Side-chain replacements in a nanobody designed against a HIT domain protein

The target, a HIT domain-containing protein from unclassified Candidatus Latescibacteria: MKRIYAPWRYEYLISAKKEDECLFCELAKGGDVRSKWILHRGKLWYVVLNIYPYTSGHIMVVCNRHIESFSELTPEENTEFMGLMSRSEKAIKKAYRPHGINVGANLGRSAGAGIVGHLHIHLVPRWHGDTNYMTAIGETRVVSEDLEESYEKLKSSF

The starting nanobody: QVQLQESGGGLVQAGGSLRLSCAASGRFLSLYSMGWFRQAPGKEREFVAAIDPIDGSTKYVDSVKGRFTISRDNSKNTVYLEMNSLKPEDTAVYYCGALLGQPATLTREKGYDYWGQGTQVTVSS

Predicted structure:
Amino acid sequence: MKRIYAPWRYEYLISAKKEDECLFCELAKGGDVRSKWILHRGKLWYVVLNIYPYTSGHIMVVCNRHIESFSELTPEENTEFMGLMSRSEKAIKKAYRPHGINVGANLGRSAGAGIVGHLHIHLVPRWHGDTNYMTAIGETRVVSEDLEESYEKLKSSF
Amino acid sequence: QVQLQESGGGLVQAGGSLRLSCAASGRFLSLYSMGWFRQAPGKEREFVAAIDPIDGSTKYVDSVKGRFTISRDNSKNTVYLEMNSLKPEDTAVYYCGALLGQPATLTREKGYDYWGQGTQVTVSS
Repeated sequence: MKRIYAPWRYEYLISAKKEDECLFCELAKGGDVRSKWILHRGKLWYVVLNIYPYTSGHIMVVCNRHIESFSELTPEENTEFMGLMSRSEKAIKKAYRPHGINVGANLGRSAGAGIVGHLHIHLVPRWHGDTNYMTAIGETRVVSEDLEESYEKLKSSF
Repeated sequence: QVQLQESGGGLVQAGGSLRLSCAASGRFLSLYSMGWFRQAPGKEREFVAAIDPIDGSTKYVDSVKGRFTISRDNSKNTVYLEMNSLKPEDTAVYYCGALLGQPATLTREKGYDYWGQGTQVTVSS
């Protein structure tokens, strides 16, 4: 994949340390950048498409509050989070039938480039060979699709 | 709440050059891809060029490759389109657009969230 590092660098651009510069905070409020890619809004979290996806169906579970770590979560936030993670896994499996799902987050000063300022968790669908195939031959993403198509598939599975 | 203002259009002879500017204001500007589209009379708006905010990669329609160059100055929040070797077929209203989305939608008008008012480019033979 020619943009194998893009998801990581995009994270630093969208998850700013200051709340008034943070896109995740703006999306939590339902501001002018209307949440056209929001798949679900919970009481304390929301689920959104990654607009620069690593693979088709790449989504994020994002805390409504501008906090950096799991240790800052309330018991109610913990409970809702696990429910949304379970629901998100089911939705991805139903919509894409991936071979696997990578789940992860960057907390604090990851990668040495700066501070990721707003807690969010990635779910990335994976298929056998999707990395090796893309790396070996330098072709475009194997299962890259239009964000509108991803939205329709995932929204209906939630 | 992104606002875009194009400038730099005008009348030029075939073979000439122009530089279009698109000044942007608003929040989260560094997260937007920026693109140029053009619309000739009686035709639909067509993709010309775009620049990705993350890796700076560019995309061009085939008819302008090697003649047009898109660039971005983040300190001024301005995107440029350097147009060289202009042809009468390049005559159109040029629009600047901003997109918070993936590269697959960079060439599609419907994918863009914000647009400028347009600037006229006329290339005489």

Residues are numbered sequentially along each chain, without an antibody numbering scheme. All structures and binding outcomes here are predictions, with no affinity measurements behind them.

The site mixes helices and loops. The binder's CDR1 covers the target's hydrophobic Leu13, Ile14 and Leu23, near the acidic Glu21 and Glu26. CDR2 meets the target's Tyr10 and Tyr52, while CDR3 reaches its Lys36, Ile51 and the stretch from Glu145 to Leu147. Each design is made from the best so far, called the template, and compared with it. Replacements always refer to the binder.

The first design is F28M/L100Y. The binder's Phe28 lies against the target's Glu21, Cys22, Leu23 and Glu26, and its Leu100 against Ile51. This pair is worth a look, because it is predicted to impair binding severely. No reliable complex emerges, so the contacts cannot explain the loss or assign it to either replacement. The starting sequence remains the template.

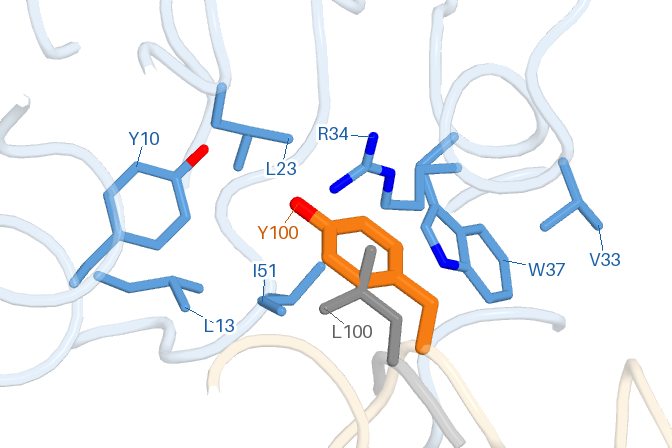
L100Y near the target's Arg34, Trp37 and Ile51, with the old side chain gray, the new one orange and target residues blue. These views use one predicted model apiece and draw its polar contacts as dashes; the discussion ignores those that don't recur across predictions.

In I54S/D55N/G101D, the binder's Ile54 starts against the target's Tyr10 and Tyr52, Asp55 has no stable partner, and Gly101 grazes Ile51 and Leu147. Predicted binding under these replacements is greatly impaired, and the binder cannot be placed with confidence. Serine may offer too little nonpolar surface to the tyrosines, or Asp101 may bring a charge too near hydrophobic residues.

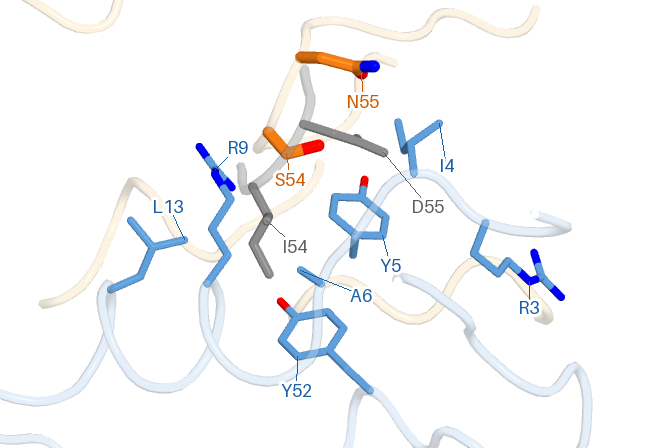
I54S/D55N with the target's Tyr5, Arg9, Leu13 and Tyr52.

S30E/D113Y/Y114F changes the binder's Ser30, which has no steady contact, Asp113, which forms a salt bridge with the target's Lys36, and Tyr114, which brushes Asp32 and Val33. Computationally, this binder compares unfavorably with the template. Its position is uncertain, but tyrosine cannot supply the charge that paired with Lys36, a plausible cost.

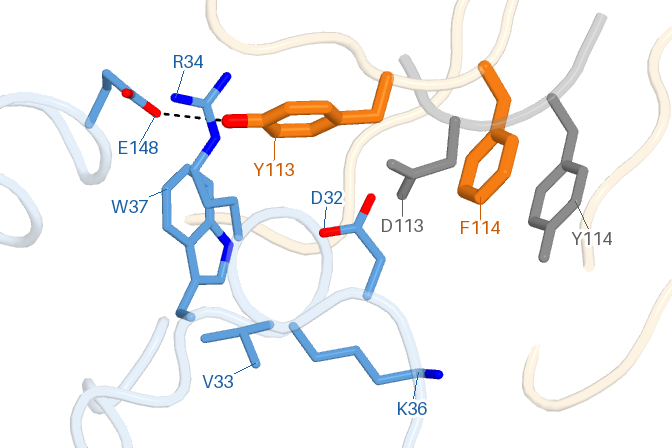
D113Y/Y114F with the target's Asp32, Val33 and Lys36.

L100Y/Q102N alters CDR3. The binder's Leu100 touches the target's Ile51, while Gln102 hydrogen-bonds to the backbones of Ile51 and Glu145 and rests on Pro53 and Leu147. The design deserves attention because it improves predicted binding, and it becomes the template.

Tyr100 now spans the target's Arg34, Trp37 and Ile51. Asn102 lies against Trp37 and hydrogen-bonds to Asp146 and the backbone of Leu147. Elsewhere, the binder's Tyr32 gains a hydrogen bond to Arg34, though its Pro103 leaves the target's Tyr52. The broad ring and shorter amide probably fit this surface well together. Since L100Y also belonged to the unfavorable first design, its value may depend on the accompanying replacements.

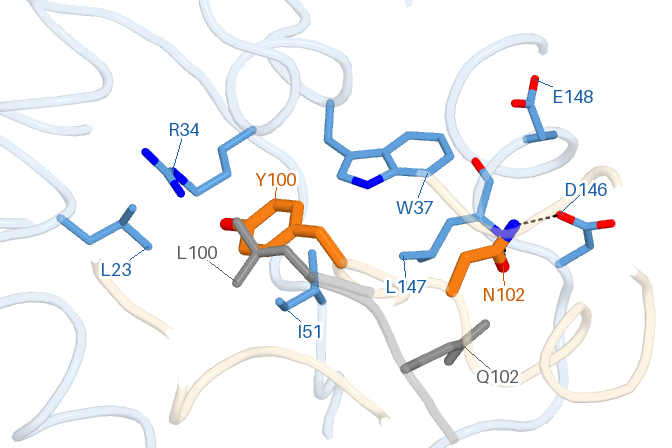
L100Y/Q102N with the target's Arg34, Trp37, Ile51, Asp146 and Leu147.

Next comes R27E/P53L/D113Y. The binder's Arg27 pairs with the target's Glu26 and hydrogen-bonds to Asp20 and Arg34, Pro53 skims Arg9 and Tyr52, and Asp113 touches Val33 while pairing with Lys36. Binding here is predicted to be much weaker, with no dependable arrangement of the chains. The likely cause is electrostatic: both salt bridges are forfeited, and Glu27 would face an acidic patch.

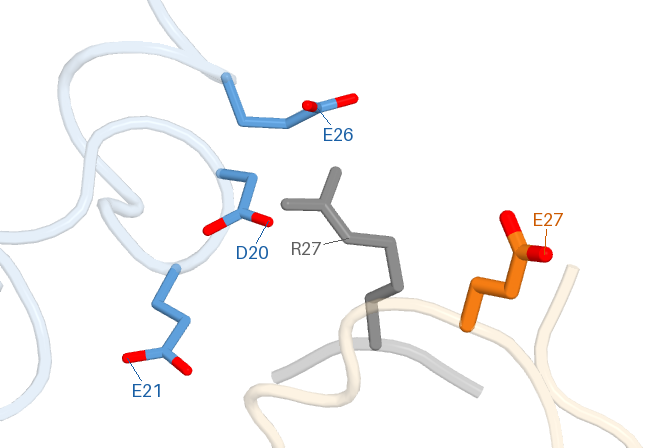
R27E laid onto the earlier design's pose, with the target's Asp20, Glu21 and Glu26.

L31V/Y32K replaces the binder's Leu31, nestled among the target's Tyr10, Leu13, Ile14 and Leu23, and its Tyr32, which leans on and hydrogen-bonds to Arg34. In the computation this binder fares far worse than the template and finds no convincing placement. Valine may be too short to fill the hydrophobic patch, and lysine would put a positive charge beside Arg34.

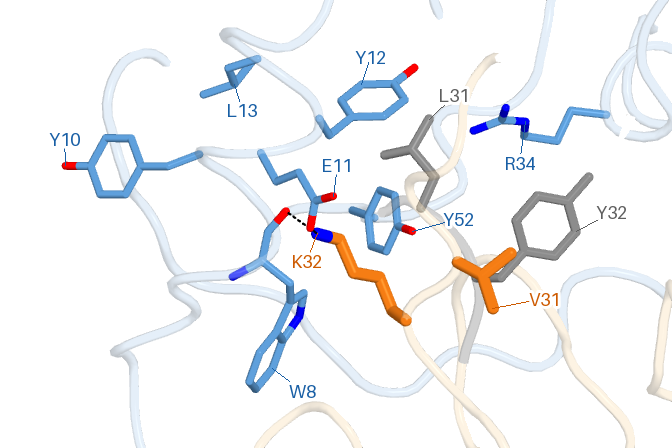
L31V/Y32K with the target's Tyr10, Leu13 and Arg34.

In S30Y/G111S, the binder's Ser30 by now touches the target's Leu13, while Gly111 has no lasting contact. The pair is of interest because it strengthens predicted binding, and it is carried forward. Tyr30 stays on Leu13, and Ser111 still has no partner. The binder's Ile54 gains a backbone hydrogen bond to Arg9, and Pro103 and Thr105 regain the target's Tyr52 and Asp146, respectively, although the Tyr32 hydrogen bond is lost. A larger side chain over Leu13 may help, but so may a subtle reseating of the loops.

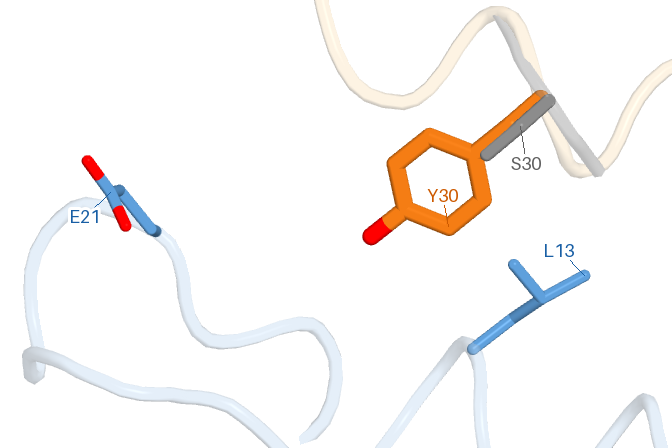
S30Y with the target's Leu13 and Glu21.

N102W/A104R/Y114W enlarges three binder residues. Asn102 is hydrogen-bonded to the target's Asp146 and Leu147, Ala104 lightly meets Ser144 through Asp146, and Tyr114 rests on Val33. Modelled binding under these replacements is sharply impaired, and no trustworthy complex forms. Tryptophan at 102 probably crowds a space suited to a small amide, though the other two may contribute.

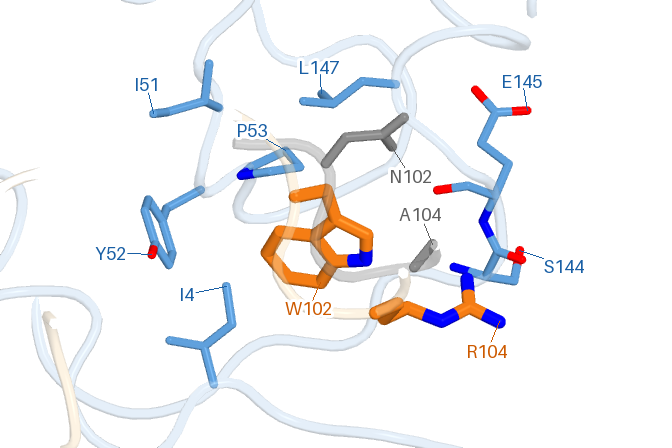
N102W/A104R with the target's Ile51, Tyr52, Glu145 and Leu147.

I54V/R108K is chemically conservative. The binder's Ile54 contacts the target's Ala6, Arg9, Tyr10 and Tyr52, and Arg108 forms a salt bridge with Asp146. Computationally, the new binder performs comparably to the template, which is retained. Val54 loses Tyr10 but keeps the other contacts, including the backbone hydrogen bond, while Lys108 only grazes Asp146. Keeping a branched hydrophobic residue and a positive charge appears sufficient.

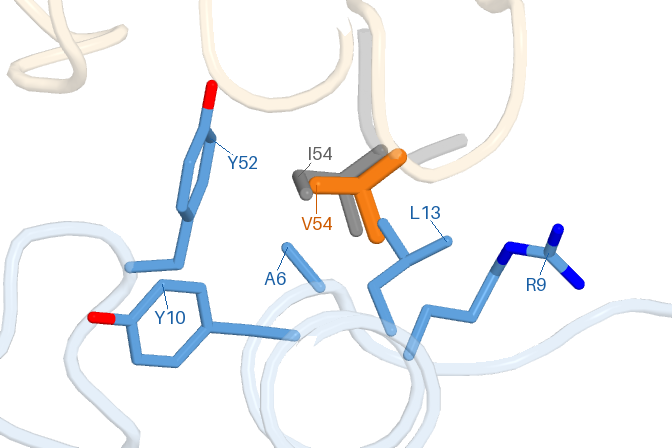
I54V with the target's Ala6, Arg9, Tyr10 and Tyr52.

In P53G/D55G/N102Q, the binder's Pro53 begins against the target's Tyr52, Asp55 against Thr140, and Asn102 hydrogen-bonded to Asp146 and Leu147. The combination is instructive because it weakens predicted binding. Gln102 still touches Trp37 and Leu147 but makes neither hydrogen bond. The glycines make only faint contact, and the binder's Ile54 leaves Arg9. A looser CDR2 and an overlong amide are both reasonable explanations.

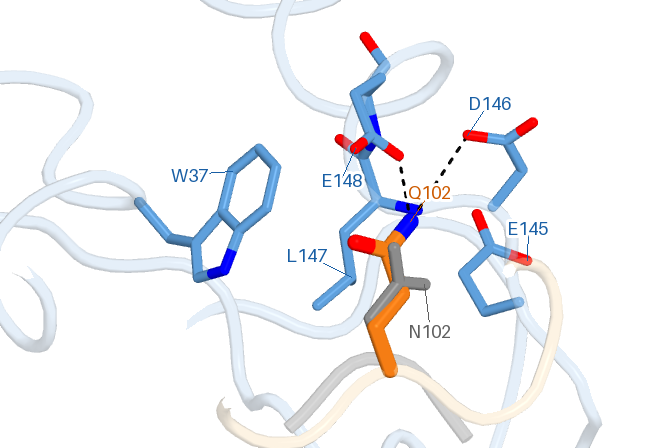
N102Q with the target's Trp37, Asp146 and Leu147.

F28W/L31R returns to CDR1, where the binder's Phe28 touches the target's Glu21, Cys22, Leu23, Glu26 and Arg34, and Leu31 meets Tyr10, Ile14 and Leu23. Predicted binding is heavily impaired. Trp28 keeps the same partners, whereas Arg31 loses Tyr10, and the binder's Tyr30 comes off Leu13. A charge against Ile14 and Leu23 is the likelier problem, although the bulk of tryptophan may also displace the loop.

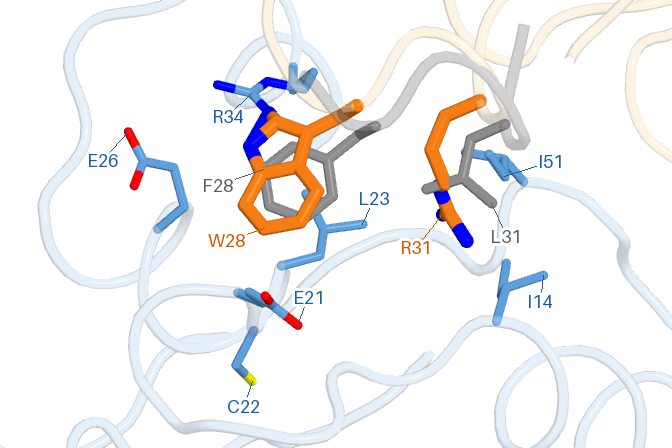
F28W/L31R with the target's Ile14, Cys22, Leu23 and Glu26.

F28R/T105Y replaces that same phenylalanine and the binder's Thr105, which rests on the target's Asp146. By computation, this binder compares very unfavorably with the template, and its position is unresolved. Although glutamates lie nearby, Arg28 would also face the target's Leu23 and Arg34, so this spot may prefer an uncharged side chain. The part played by Tyr105 is unknown.

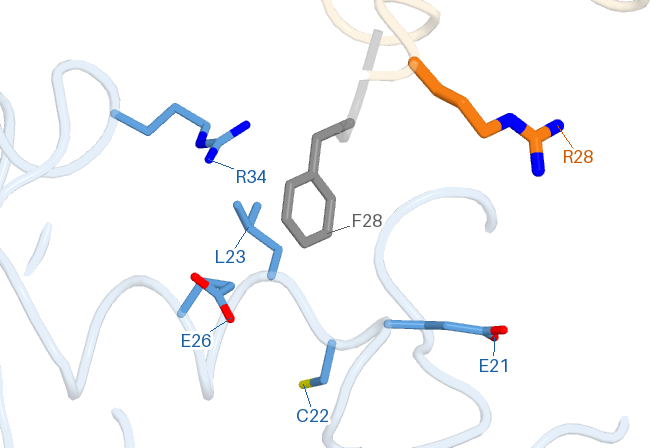
F28R laid onto the earlier design's pose, with the target's Glu21, Leu23, Glu26 and Arg34.

In D52G/R108E, the binder's Asp52 has only a glancing contact with the target's Tyr52, while Arg108 pairs with Asp146. The design merits a look because it lowers predicted binding. Neither new residue holds a contact, and the binder's Arg27 and Ile54 lose backbone hydrogen bonds, though Ile54 gains the target's Tyr5 and Leu13. Since lysine was tolerated at 108 with little contact, repulsion from Asp146 or added flexibility at Gly52 seems likelier than the missing salt bridge alone.

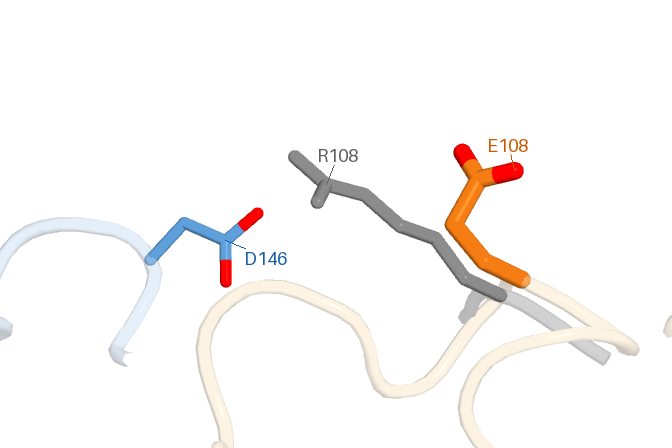
R108E with the target's Asp146.

I54W/Y100Q changes the binder's Ile54, set among the target's Ala6, Arg9, Tyr10 and Tyr52, and Tyr100, spread across Arg34, Trp37 and Ile51. Binding under this pair is predicted to suffer greatly, with no credible complex. Tryptophan may overfill a space that accepts isoleucine or valine, and glutamine lacks the ring's broad face.

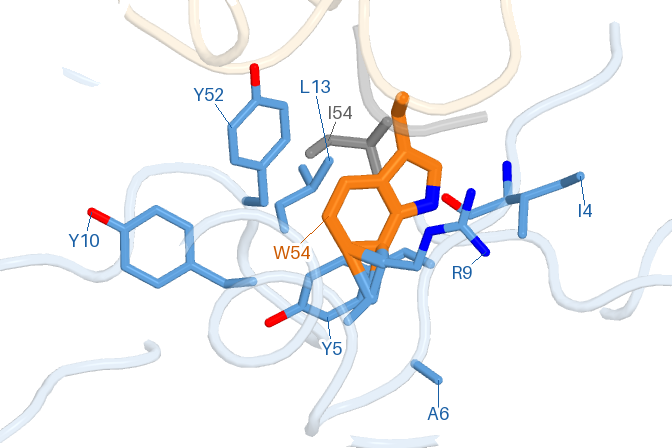
I54W with the target's Ala6, Arg9, Tyr10 and Tyr52.

F28L/Y100L/A104F affects the binder's Phe28 beside the target's Leu23, Tyr100 beside Trp37, and Ala104 at the edge of Ser144 through Asp146. Computationally, this binder falls far below the template and cannot be reliably positioned. Returning to Leu100 probably surrenders the Arg34 and Trp37 contacts, and Phe104 may be too large. The effect of Leu28 cannot be separated from these.

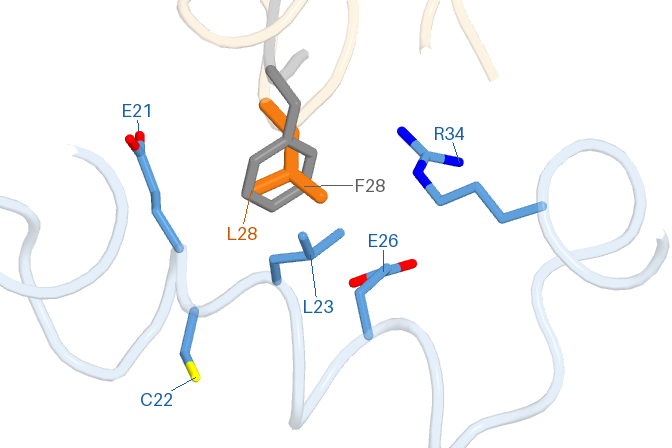
F28L with the target's Glu21, Cys22, Leu23 and Glu26.

In F28M/D52I/A104S, the binder's Phe28 again starts on the target's Glu21, Cys22, Leu23, Glu26 and Arg34, with Asp52 skimming Tyr52 and Ala104 skimming Ser144 through Asp146. This set is worth examining because it improves predicted binding, and it becomes the template.

Met28 keeps every partner except Arg34, Ile52 settles against the target's Tyr52, and Ser104 remains peripheral. The binder's Tyr30 shifts from Leu13 to Lys17, while Leu31 trades Tyr10 for Leu13. Exchanging a carboxylate for a hydrocarbon beside an aromatic ring is an attractive explanation, but it is not isolated. F28M also appeared in the unfavorable first design, so methionine is not a general improvement.

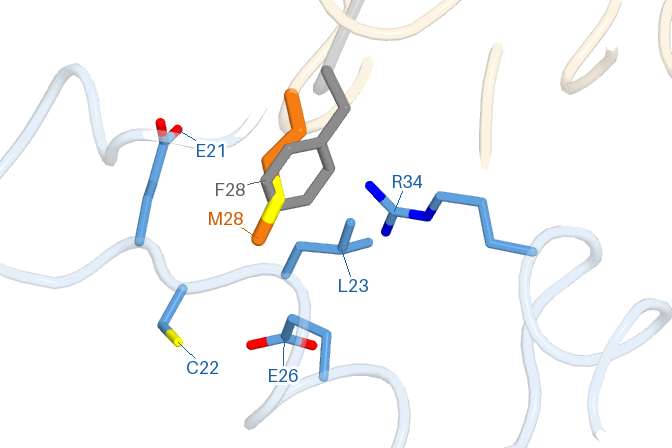
F28M with the target's Glu21, Cys22, Leu23, Glu26 and Arg34.

The best design overall therefore carries F28M/S30Y/D52I/L100Y/Q102N/A104S/G111S. It is predicted to bind far better than the start, with a confidently modelled interface.

Its sequence: QVQLQESGGGLVQAGGSLRLSCAASGRMLYLYSMGWFRQAPGKEREFVAAIIPIDGSTKYVDSVKGRFTISRDNSKNTVYLEMNSLKPEDTAVYYCGALYGNPSTLTREKSYDYWGQGTQVTVSS

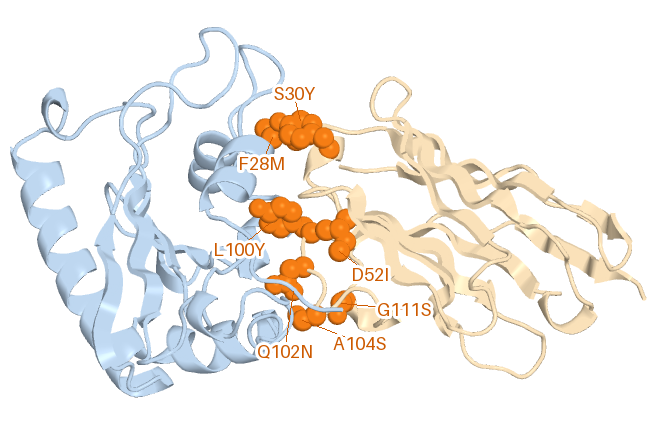
The final complex, with the target pale blue, the binder pale orange and side chains that differ from the start as orange spheres.

Some details shift in the final model. The binder's Asn102 hydrogen-bonds to the backbone of the target's Ile51, Tyr30 hydrogen-bonds to Glu21, and Asp55 forms salt bridges with Arg3 and Arg9. Individual hydrogen bonds are thus less certain than the general fit.

For this target, the predictions favor a hydrophobic center with matched charges around it. In the binder's CDR1, that means leucine at 31 over the target's Leu13, Ile14 and Leu23, phenylalanine or, in the right setting, methionine at 28, and tyrosines at 30 and 32. In CDR2, it means isoleucine at 52 and isoleucine or valine at 54, against the target's Tyr52. In CDR3, Tyr100 paired with Asn102 suits the surface formed by Trp37, Ile51 and Leu147, with a small residue at 104. Around the rim, the binder's Arg27 should face Glu26, Asp113 should face Lys36, and a positive residue at 108 should face Asp146. The predictions discourage reversing or removing these charges, putting arginine at 28 or 31, and placing bulky side chains at 54, 102 or 104. Because every design changes several residues, these preferences are best supported as combinations.